# Substitutions in a minibinder against a coil containing protein

The starting design was an 89-residue helical minibinder, and its target was a coil containing protein.

Starting design: GRAARARRARRYRNLSMPSSPEDRPPGGYSEDQLEYAADLTVRKWPAPPERRARAVENQVAYAVRKRGLSPEDAERFRRALEEAYREAA

Target: MKTKLLLALLNTNLKTVGVQFKDHNGQPFGKVYTYKTDIKELEVGDEVVVDAPSTGLTVVVVSELHDIADLDEKATFEYKWIVAKVDTAAHKERLEKEEELAKEFAVIQRKVKQVKMIENLKASLGYGKDDKCEELEALIAKITAQ

In silico complex, binder last:
Amino acid sequence: MKTKLLLALLNTNLKTVGVQFKDHNGQPFGKVYTYKTDIKELEVGDEVVVDAPSTGLTVVVVSELHDIADLDEKATFEYKWIVAKVDTAAHKERLEKEEELAKEFAVIQRKVKQVKMIENLKASLGYGKDDKCEELEALIAKITAQ
Amino acid sequence: GRAARARRARRYRNLSMPSSPEDRPPGGYSEDQLEYAADLTVRKWPAPPERRARAVENQVAYAVRKRGLSPEDAERFRRALEEAYREAA
């Protein structure tokens, strides 16, 4: 077993990734920069935070996952660490719940609108709110089928 | 000579693959090399089942770029990665 491979196995969590900074549209662009990490699960496309000299803590995109054969002796001393992985799961869950609530509210608004239309129809025809007859109910059924 | 030294270096490097495409062995990579690299890759970069297909694709593309895998060796490495992910489950 090569010395590089043995060293990497002994430092089981040490690895490097290539990252790219984002353009104005939030897309990865430009040079691939190498950073070291011990984060267990990363994939290409994940967002991570780095401490860049010119911009401070900055969100960048993982573009390369390096294997053990790429582990350079420079990696232990020359490359900077990934600060943190961006986790948006809770944010996505909040947005999904909001969307579901908005959908439920829209259903309620449609029902309120239908009730209001039916009440206005009844008033225009001289009926009370609770009056019923066969012809009126047939008309109401046509309206609610829309 | 140079050929003898190259064969000895490959023997001493055992199952590891070179870190640049210029150093690709003339006959390609052995199945044992590709399987060993796949096992180490999966160990270093685990992926849940829903991400495995994408993880395999990305690692094959990276190995082609970094190590100069031929199309044949790339397909062998893909299969080795898929098997290594199944075994890690």
């Amino acid at each position: 077993m090569k010395t590089k491979l043995l060293l990497a196995l002994l430092n089981t969590n040490l690895k490097t990734v290539g990252v790219q900074f984002k353009d104005h549209n939030g897309q990865p662009f430009g040079k691939v920069y190498t950073y070291k990490t011990d984060i267990k699960e990363l994939e290409v496309g994940d967002e991570v935070v780095v401490d860049a000299p010119s911009t401070g803590l900055t969100v960048v995109v993982v573009s390369e996952l390096h294997d053990i054969a790429d582990l350079d002796e420079k990696a232990t001393f020359e490359y900077k660490w990934i600060v943190a992985k961006v986790d948006t799961a809770a944010h996505k869950e909040r947005l999904e719940k909001e969307e579901e609530l908005a959908k439920e509210f829209a259903v309620i608004q449609r029902k309120v609108k239908q009730v209001k239309m039916i009440e206005n129809l009844k008033a225009s025809l001289g009926y009370g709110k609770d009056d019923k007859c066969e012809e009126l109910e047939a008309l109401i059924a046509k309206i609610t089928a829309q | 000579g140079r050929a003898a030294r190259a064969r000895r270096a490959r023997r001493y490097r055992n199952l590891s693959m070179p870190s640049s495409p210029e150093d690709r062995p003339p006959g390609g990579y052995s199945e044992d090399q590709l399987e060993y690299a796949a096992d180490l890759t999966v160990r270093k970069w685990p992926a849940p089942p829903e991400r495995r297909a994408r993880a395999v694709e990305n690692q094959v593309a990276y190995a082609v770029r970094k190590r100069g895998l031929s199309p044949e060796d790339a397909e062998r490495f893909r299969r080795a990665l898929e098997e290594a992910y199944r075994e890690a489950a």

Binder K44, at the end of helix 2, lay against target K15, and the following loop set W45 among target K15, V17, L42 and L65. Along helix 3, binder Y62 rested on target E64, H66 and D70, while R51, R65, K66 and R67 formed salt bridges with acidic target residues. All structures and binding effects here were computed, not measured in a laboratory.

## 1. W45E

Besides filling a largely nonpolar patch, binder W45 hydrogen bonded to the backbone of target H66. Carrying W45E, the complex was predicted to be far less stable than with the parent sequence, the best design so far. No reliable pose emerged, probably because a charged carboxylate cannot replace a broad ring against valine and leucine.

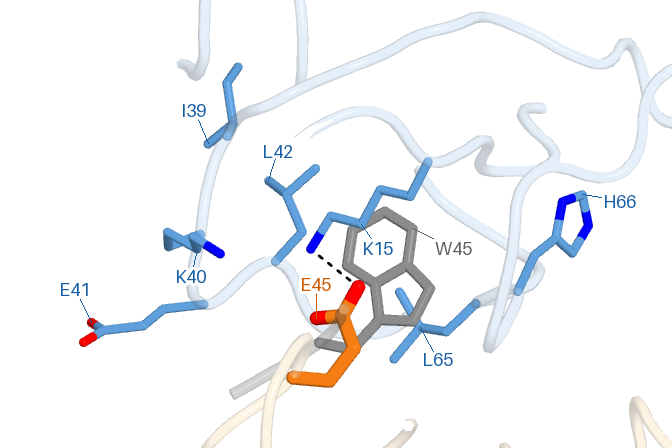
W45E near target K15, L42, L65 and H66, with the old side chain gray, the new one orange and target residues blue. The close-ups each come from a single predicted structure, whose polar contacts are dashed; the discussion ignores those that don't recur across predictions.

## 2. R43S

Binder R43, in helix 2, had no lasting contact with the target. With R43S, the binder was predicted to bind more tightly, and this variant became the parent sequence. Serine made no steady contact either, but the pose shifted, so the benefit may have been indirect.

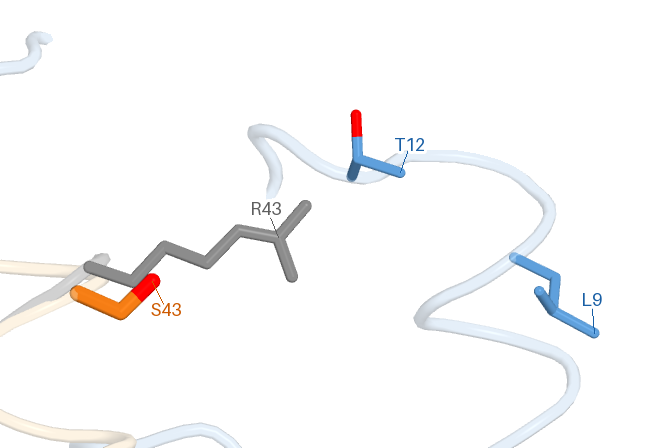
R43S with target L9 and T12.

## 3. R54V

Binder R54, in helix 3, hydrogen bonded to the backbone of target V44. The computed consequence of R54V for complex formation was a loss, and it was not kept. The contact disappeared and the binder moved, presumably because valine has neither the reach nor a side-chain donor for that bond.

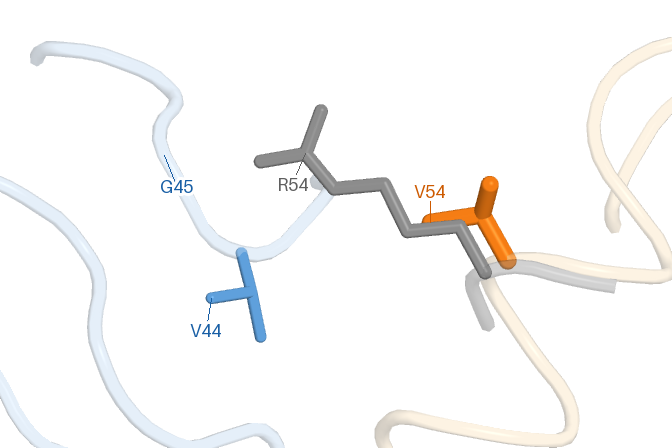
R54V with target V44 and G45.

## 4. K44W

Binder K44 leaned on target K15 and bonded to it through its own backbone. K44W was predicted to disfavor binding and was dropped. Tryptophan kept both interactions and also reached target D67 and I68. The added surface may not have repaid the loss of a flexible, positive side chain near an aspartate.

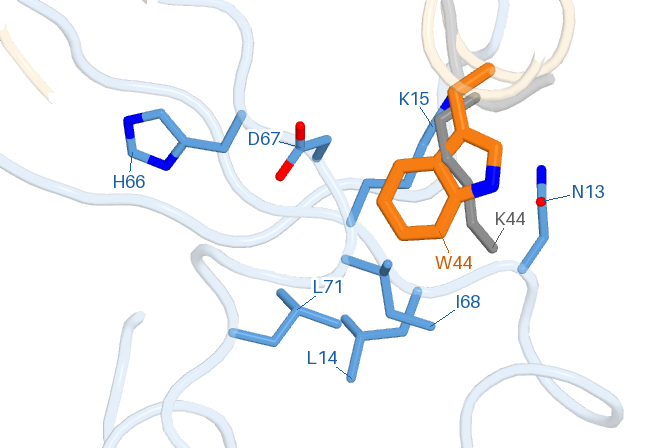
K44W with target K15, D67 and I68.

## 5. N14V

Binder N14, in helix 1, did not steadily touch the target. The N14V form was predicted to grip more tightly and became the parent sequence. Valine had no steady partner either, but in a shifted pose binder R8 hydrogen bonded to target N11, while binder A9 and Y12 met target L7 and L6. Those helix 1 contacts may explain the gain.

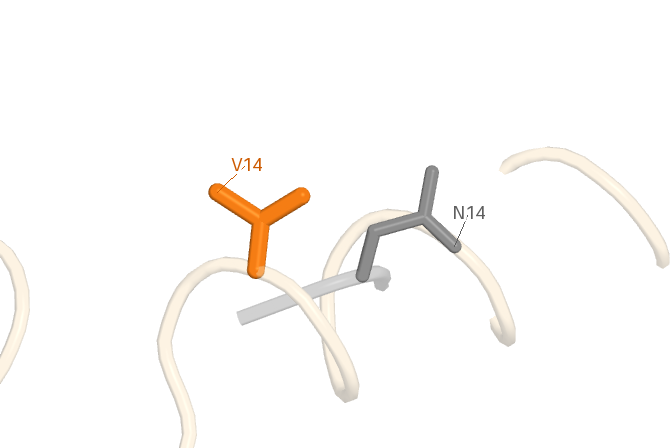
N14V, with the old binder laid onto the new pose and no target residue close enough to draw.

## 6. Q59M

Binder Q59, in helix 3, only grazed target L65. With Q59M, the modelled complex appeared less stable, so glutamine stayed. Methionine found no steady contact. Binder K44 gained a bond to the target L14 backbone, but A9 lost target L7, and Y62 and R67 lost their packing and salt bridge with target D70. The cost therefore seemed spread across the interface.

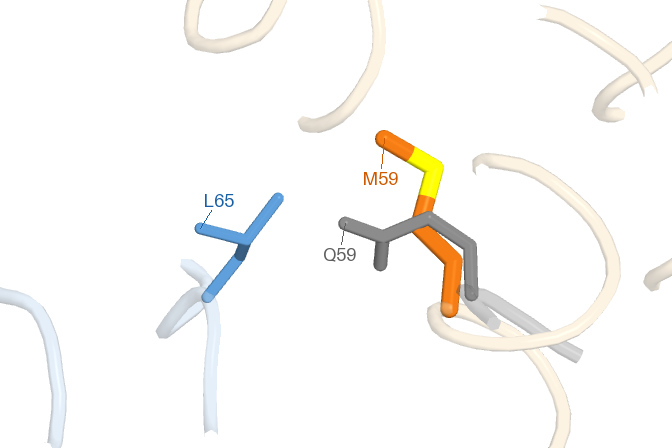
Q59M with target L65.

## 7. Y12R

Binder Y12, in helix 1, lay against target L6, L10 and I68. The Y12R variant was predicted to bind more loosely and was set aside. Arginine merely brushed I68, and binder R8 and A9 lost target N11 and L7. A charged group probably suited this hydrophobic surface less well than a ring.

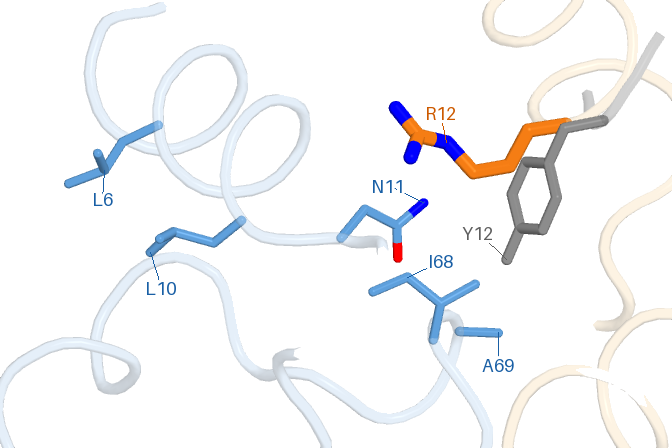
Y12R with target L6, L10 and I68.

## 8. A55F+R67P

In helix 3, binder A55 had no steady partner, while R67 formed salt bridges with target D67 and D70. The predicted consequence of A55F+R67P was a large loss, and neither was kept. The binder could not be placed with confidence. Proline removes the charge and may distort the helix, and phenylalanine may crowd its surroundings, but their effects were not separated.

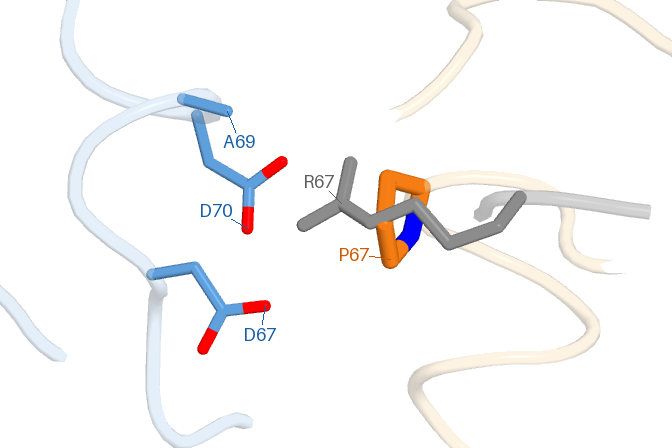
R67P, with the variant laid onto the earlier design's pose, beside target D67, A69 and D70.

## 9. W45L

Binder W45 still sat among target K15, V17, L42 and L65. W45L strongly disfavored binding in the prediction and was discarded. No dependable pose was found, suggesting that hydrophobicity alone was insufficient: leucine is smaller and lacks a side-chain hydrogen bond donor.

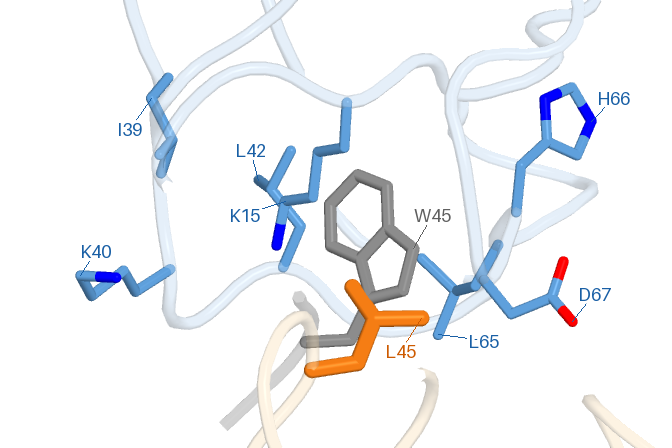
W45L with target K15, L42, L65 and H66.

## 10. W45E

W45E recurred, now in the parent sequence carrying N14V+R43S, where W45 had its original contacts. This form was predicted to grip far less tightly and was not retained. Its placement was again uncertain, so the added helix 1 contacts apparently could not compensate for the missing ring.

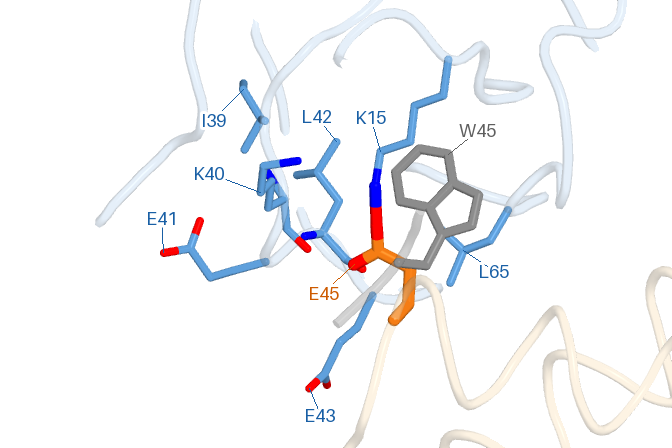
W45E with target K15, L42, E43 and L65.

## 11. Y62R

Binder Y62 covered target E64, H66 and D70 and hydrogen bonded to D70. Carrying Y62R, the modelled complex appeared far less stable, and tyrosine stayed. There was no convincing pose. Although arginine complements acidic neighbors in charge, this site probably depended on the shape and packing of the ring.

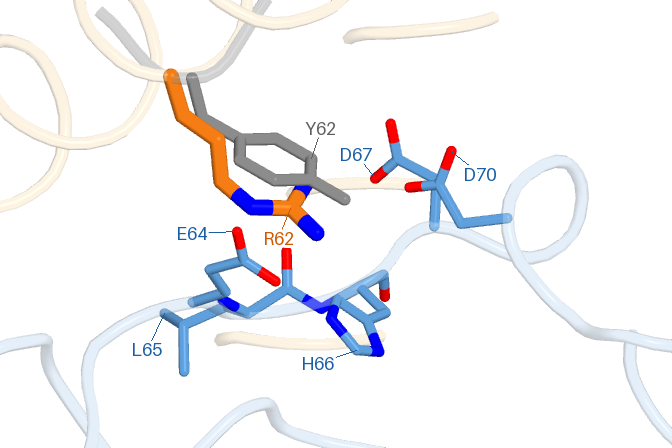
Y62R, with the variant laid onto the earlier design's pose, beside target E64, H66 and D70.

## 12. W45Y

W45Y put a smaller aromatic ring where binder W45 met the nonpolar patch and the target H66 backbone. The variant was predicted to bind far more loosely and was dropped. Tyrosine held no steady contact, suggesting that aromatic character alone did not reproduce the fit of tryptophan.

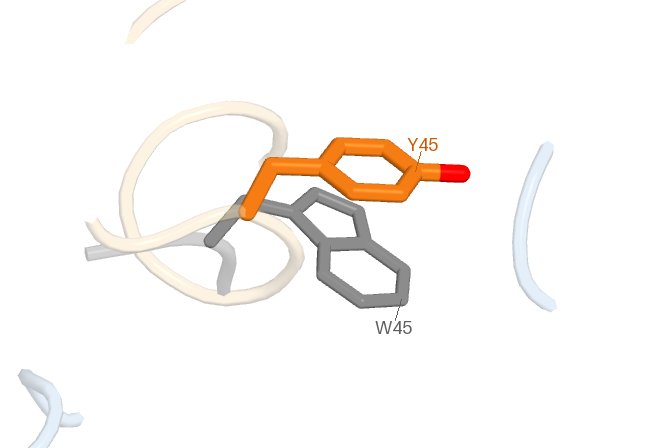
W45Y, with the old binder laid onto the new pose and no target residue near enough to show.

## 13. A9R+W45Y

Binder A9, in helix 1, touched target L7, and W45 occupied its usual patch. A9R+W45Y brought a large computed loss in complex formation, leaving the parent sequence unchanged. R9 met target T3. This time Y45 contacted target K15, V17, L65 and H66 and bonded to the T16 and H66 backbones, but missed L42. Binder S19 and K44 also gained contacts. These interactions do not readily explain the loss, though W45Y alone had already fared badly.

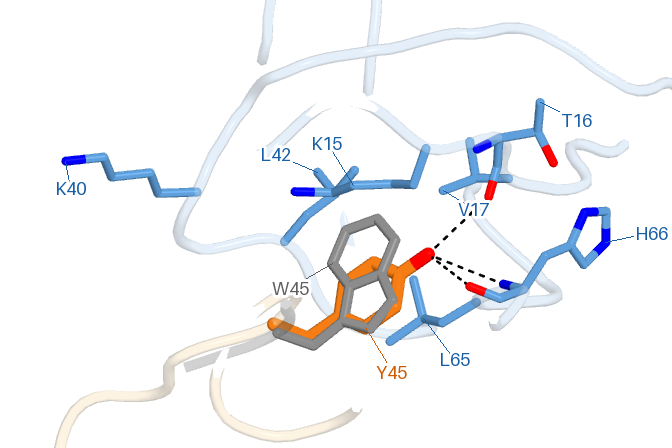
W45Y with target K15, T16, V17, L65 and H66.

## 14. W45R

W45R replaced the binder ring lying between target K15, V17, L42 and L65. The substitution was predicted to disfavor binding heavily and was rejected. No pose was well defined. Arginine can donate hydrogen bonds, but its charge likely sat poorly beside a lysine and nonpolar side chains.

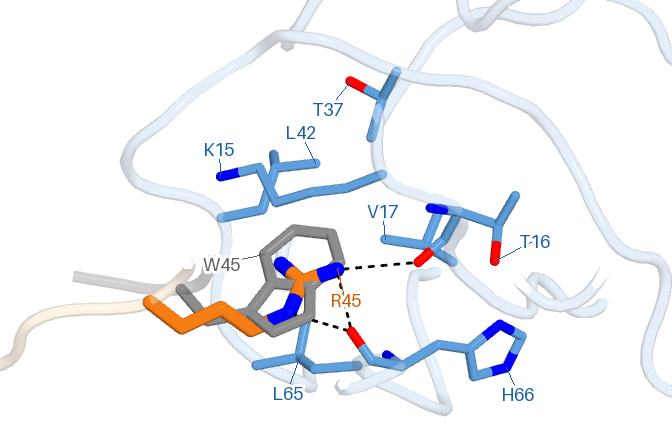
W45R with target K15, V17, L42 and L65.

## 15. W45A

W45A cut the binder side chain on that same patch to a methyl group. This form was expected to grip far less tightly and was not carried forward. It gave no trustworthy pose, consistent with alanine leaving the patch unfilled.

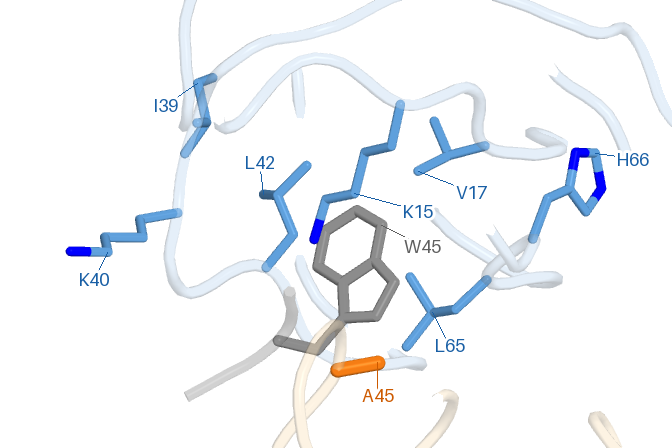
W45A with target V17, L42, L65 and H66.

## 16. A37I+E82R

Neither binder A37, in helix 2, nor E82, in helix 4, had a steady target contact. Carrying A37I+E82R, the modelled complex appeared more stable, and both entered the parent sequence. I37 settled against target D67 and I68, while R82 had no regular partner. As the pose shifted, binder V14 and M17 reached target I68, binder L40 reached target D67, and the helix 1 contacts with target L6, L7 and N11 were lost. A hydrophobic cluster around I68 is a plausible reason, but neither substitution was tested alone.

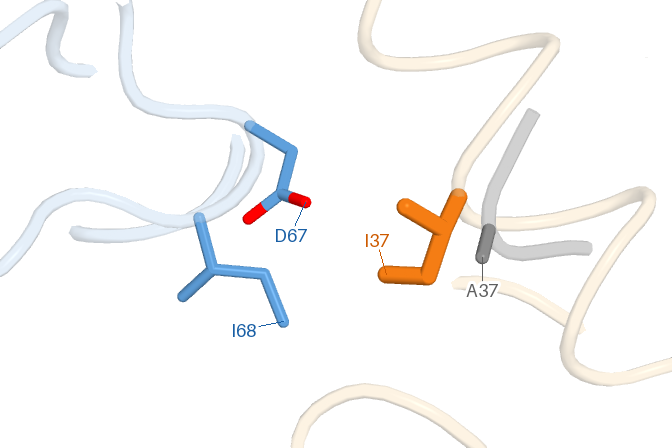
A37I with target D67 and I68.

## 17. M17I

Binder M17, in a loop, rested against target I68. With M17I, predicted binding was about that of the parent sequence, which was retained. Isoleucine still touched I68, although binder V14 and I37 no longer did. Either nonpolar side chain seemed adequate here.

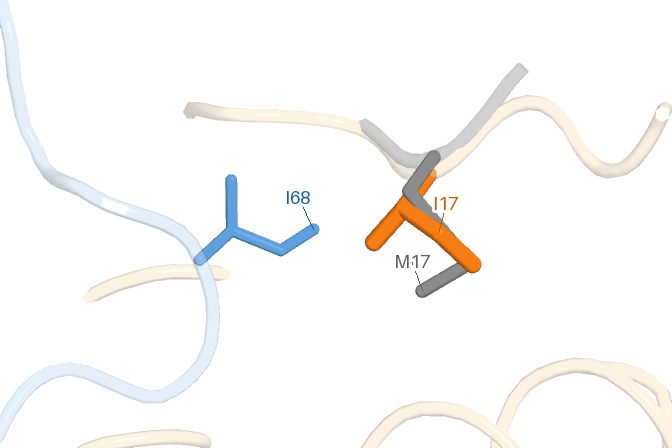
M17I with target I68.

## 18. R11N

Binder R11, in helix 1, had no persistent target partner. R11N made essentially no computed difference to complex formation and was not adopted. Asparagine had no partner either, as would fit a position outside the interface.

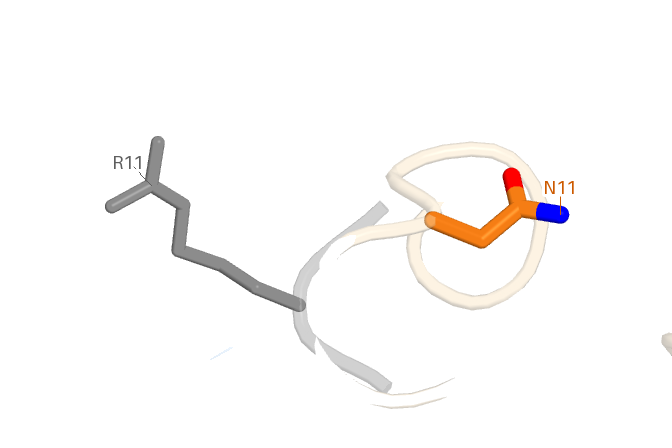
R11N, with the old binder laid onto the new pose and no target residue within drawing range.

## 19. T41H

Binder T41, in helix 2, made only glancing contact with target D67. T41H had a roughly neutral influence on predicted binding, so threonine stayed. Histidine reached target L65, but that contact apparently offered little net benefit.

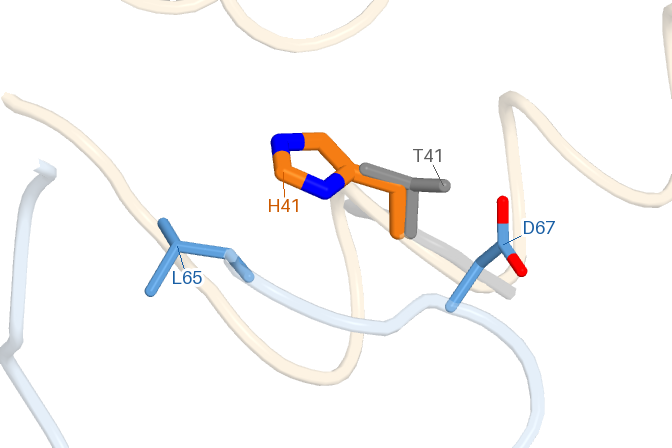
T41H with target L65 and D67.

## What this target wants from a binder

The best design was variant 16, carrying N14V+A37I+R43S+E82R. It was predicted to bind far better than the start, with a confidently modelled interface.

Final design: GRAARARRARRYRVLSMPSSPEDRPPGGYSEDQLEYIADLTVSKWPAPPERRARAVENQVAYAVRKRGLSPEDAERFRRALREAYREAA

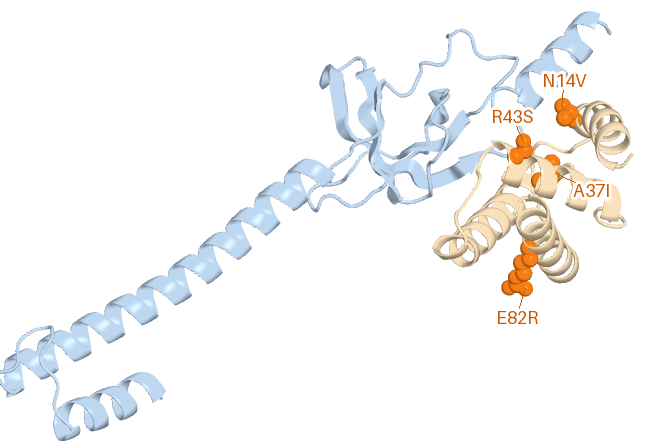
The whole final complex, with the target pale blue, the binder pale orange and side chains that differ from the start as orange spheres.

Above all, the predictions favored tryptophan at binder position 45, spanning target K15, V17, T37, L42 and L65 and bonding to the H66 backbone. Acidic, basic, aliphatic and smaller aromatic replacements all fared far worse. They also favored tyrosine over arginine at position 62, against target E64 and H66.

Around these rings, the predictions favored long polar side chains that reach the target backbone: binder K44 to N11, T12, L14 and D67, binder R54 to V44, and binder Q59 to L65. Positive binder residues R51, R65, K66 and R67 paired with target E43, E64, D70 and D67, respectively, though none was varied alone. Nonpolar side chains at binder positions 14, 17, 37 and 40 surrounded target I68.

The changes to avoid, by these predictions, were replacing either central ring, exchanging the backbone-binding side chains for hydrophobic ones, putting charge against nonpolar patches and, less certainly, placing proline in helix 3.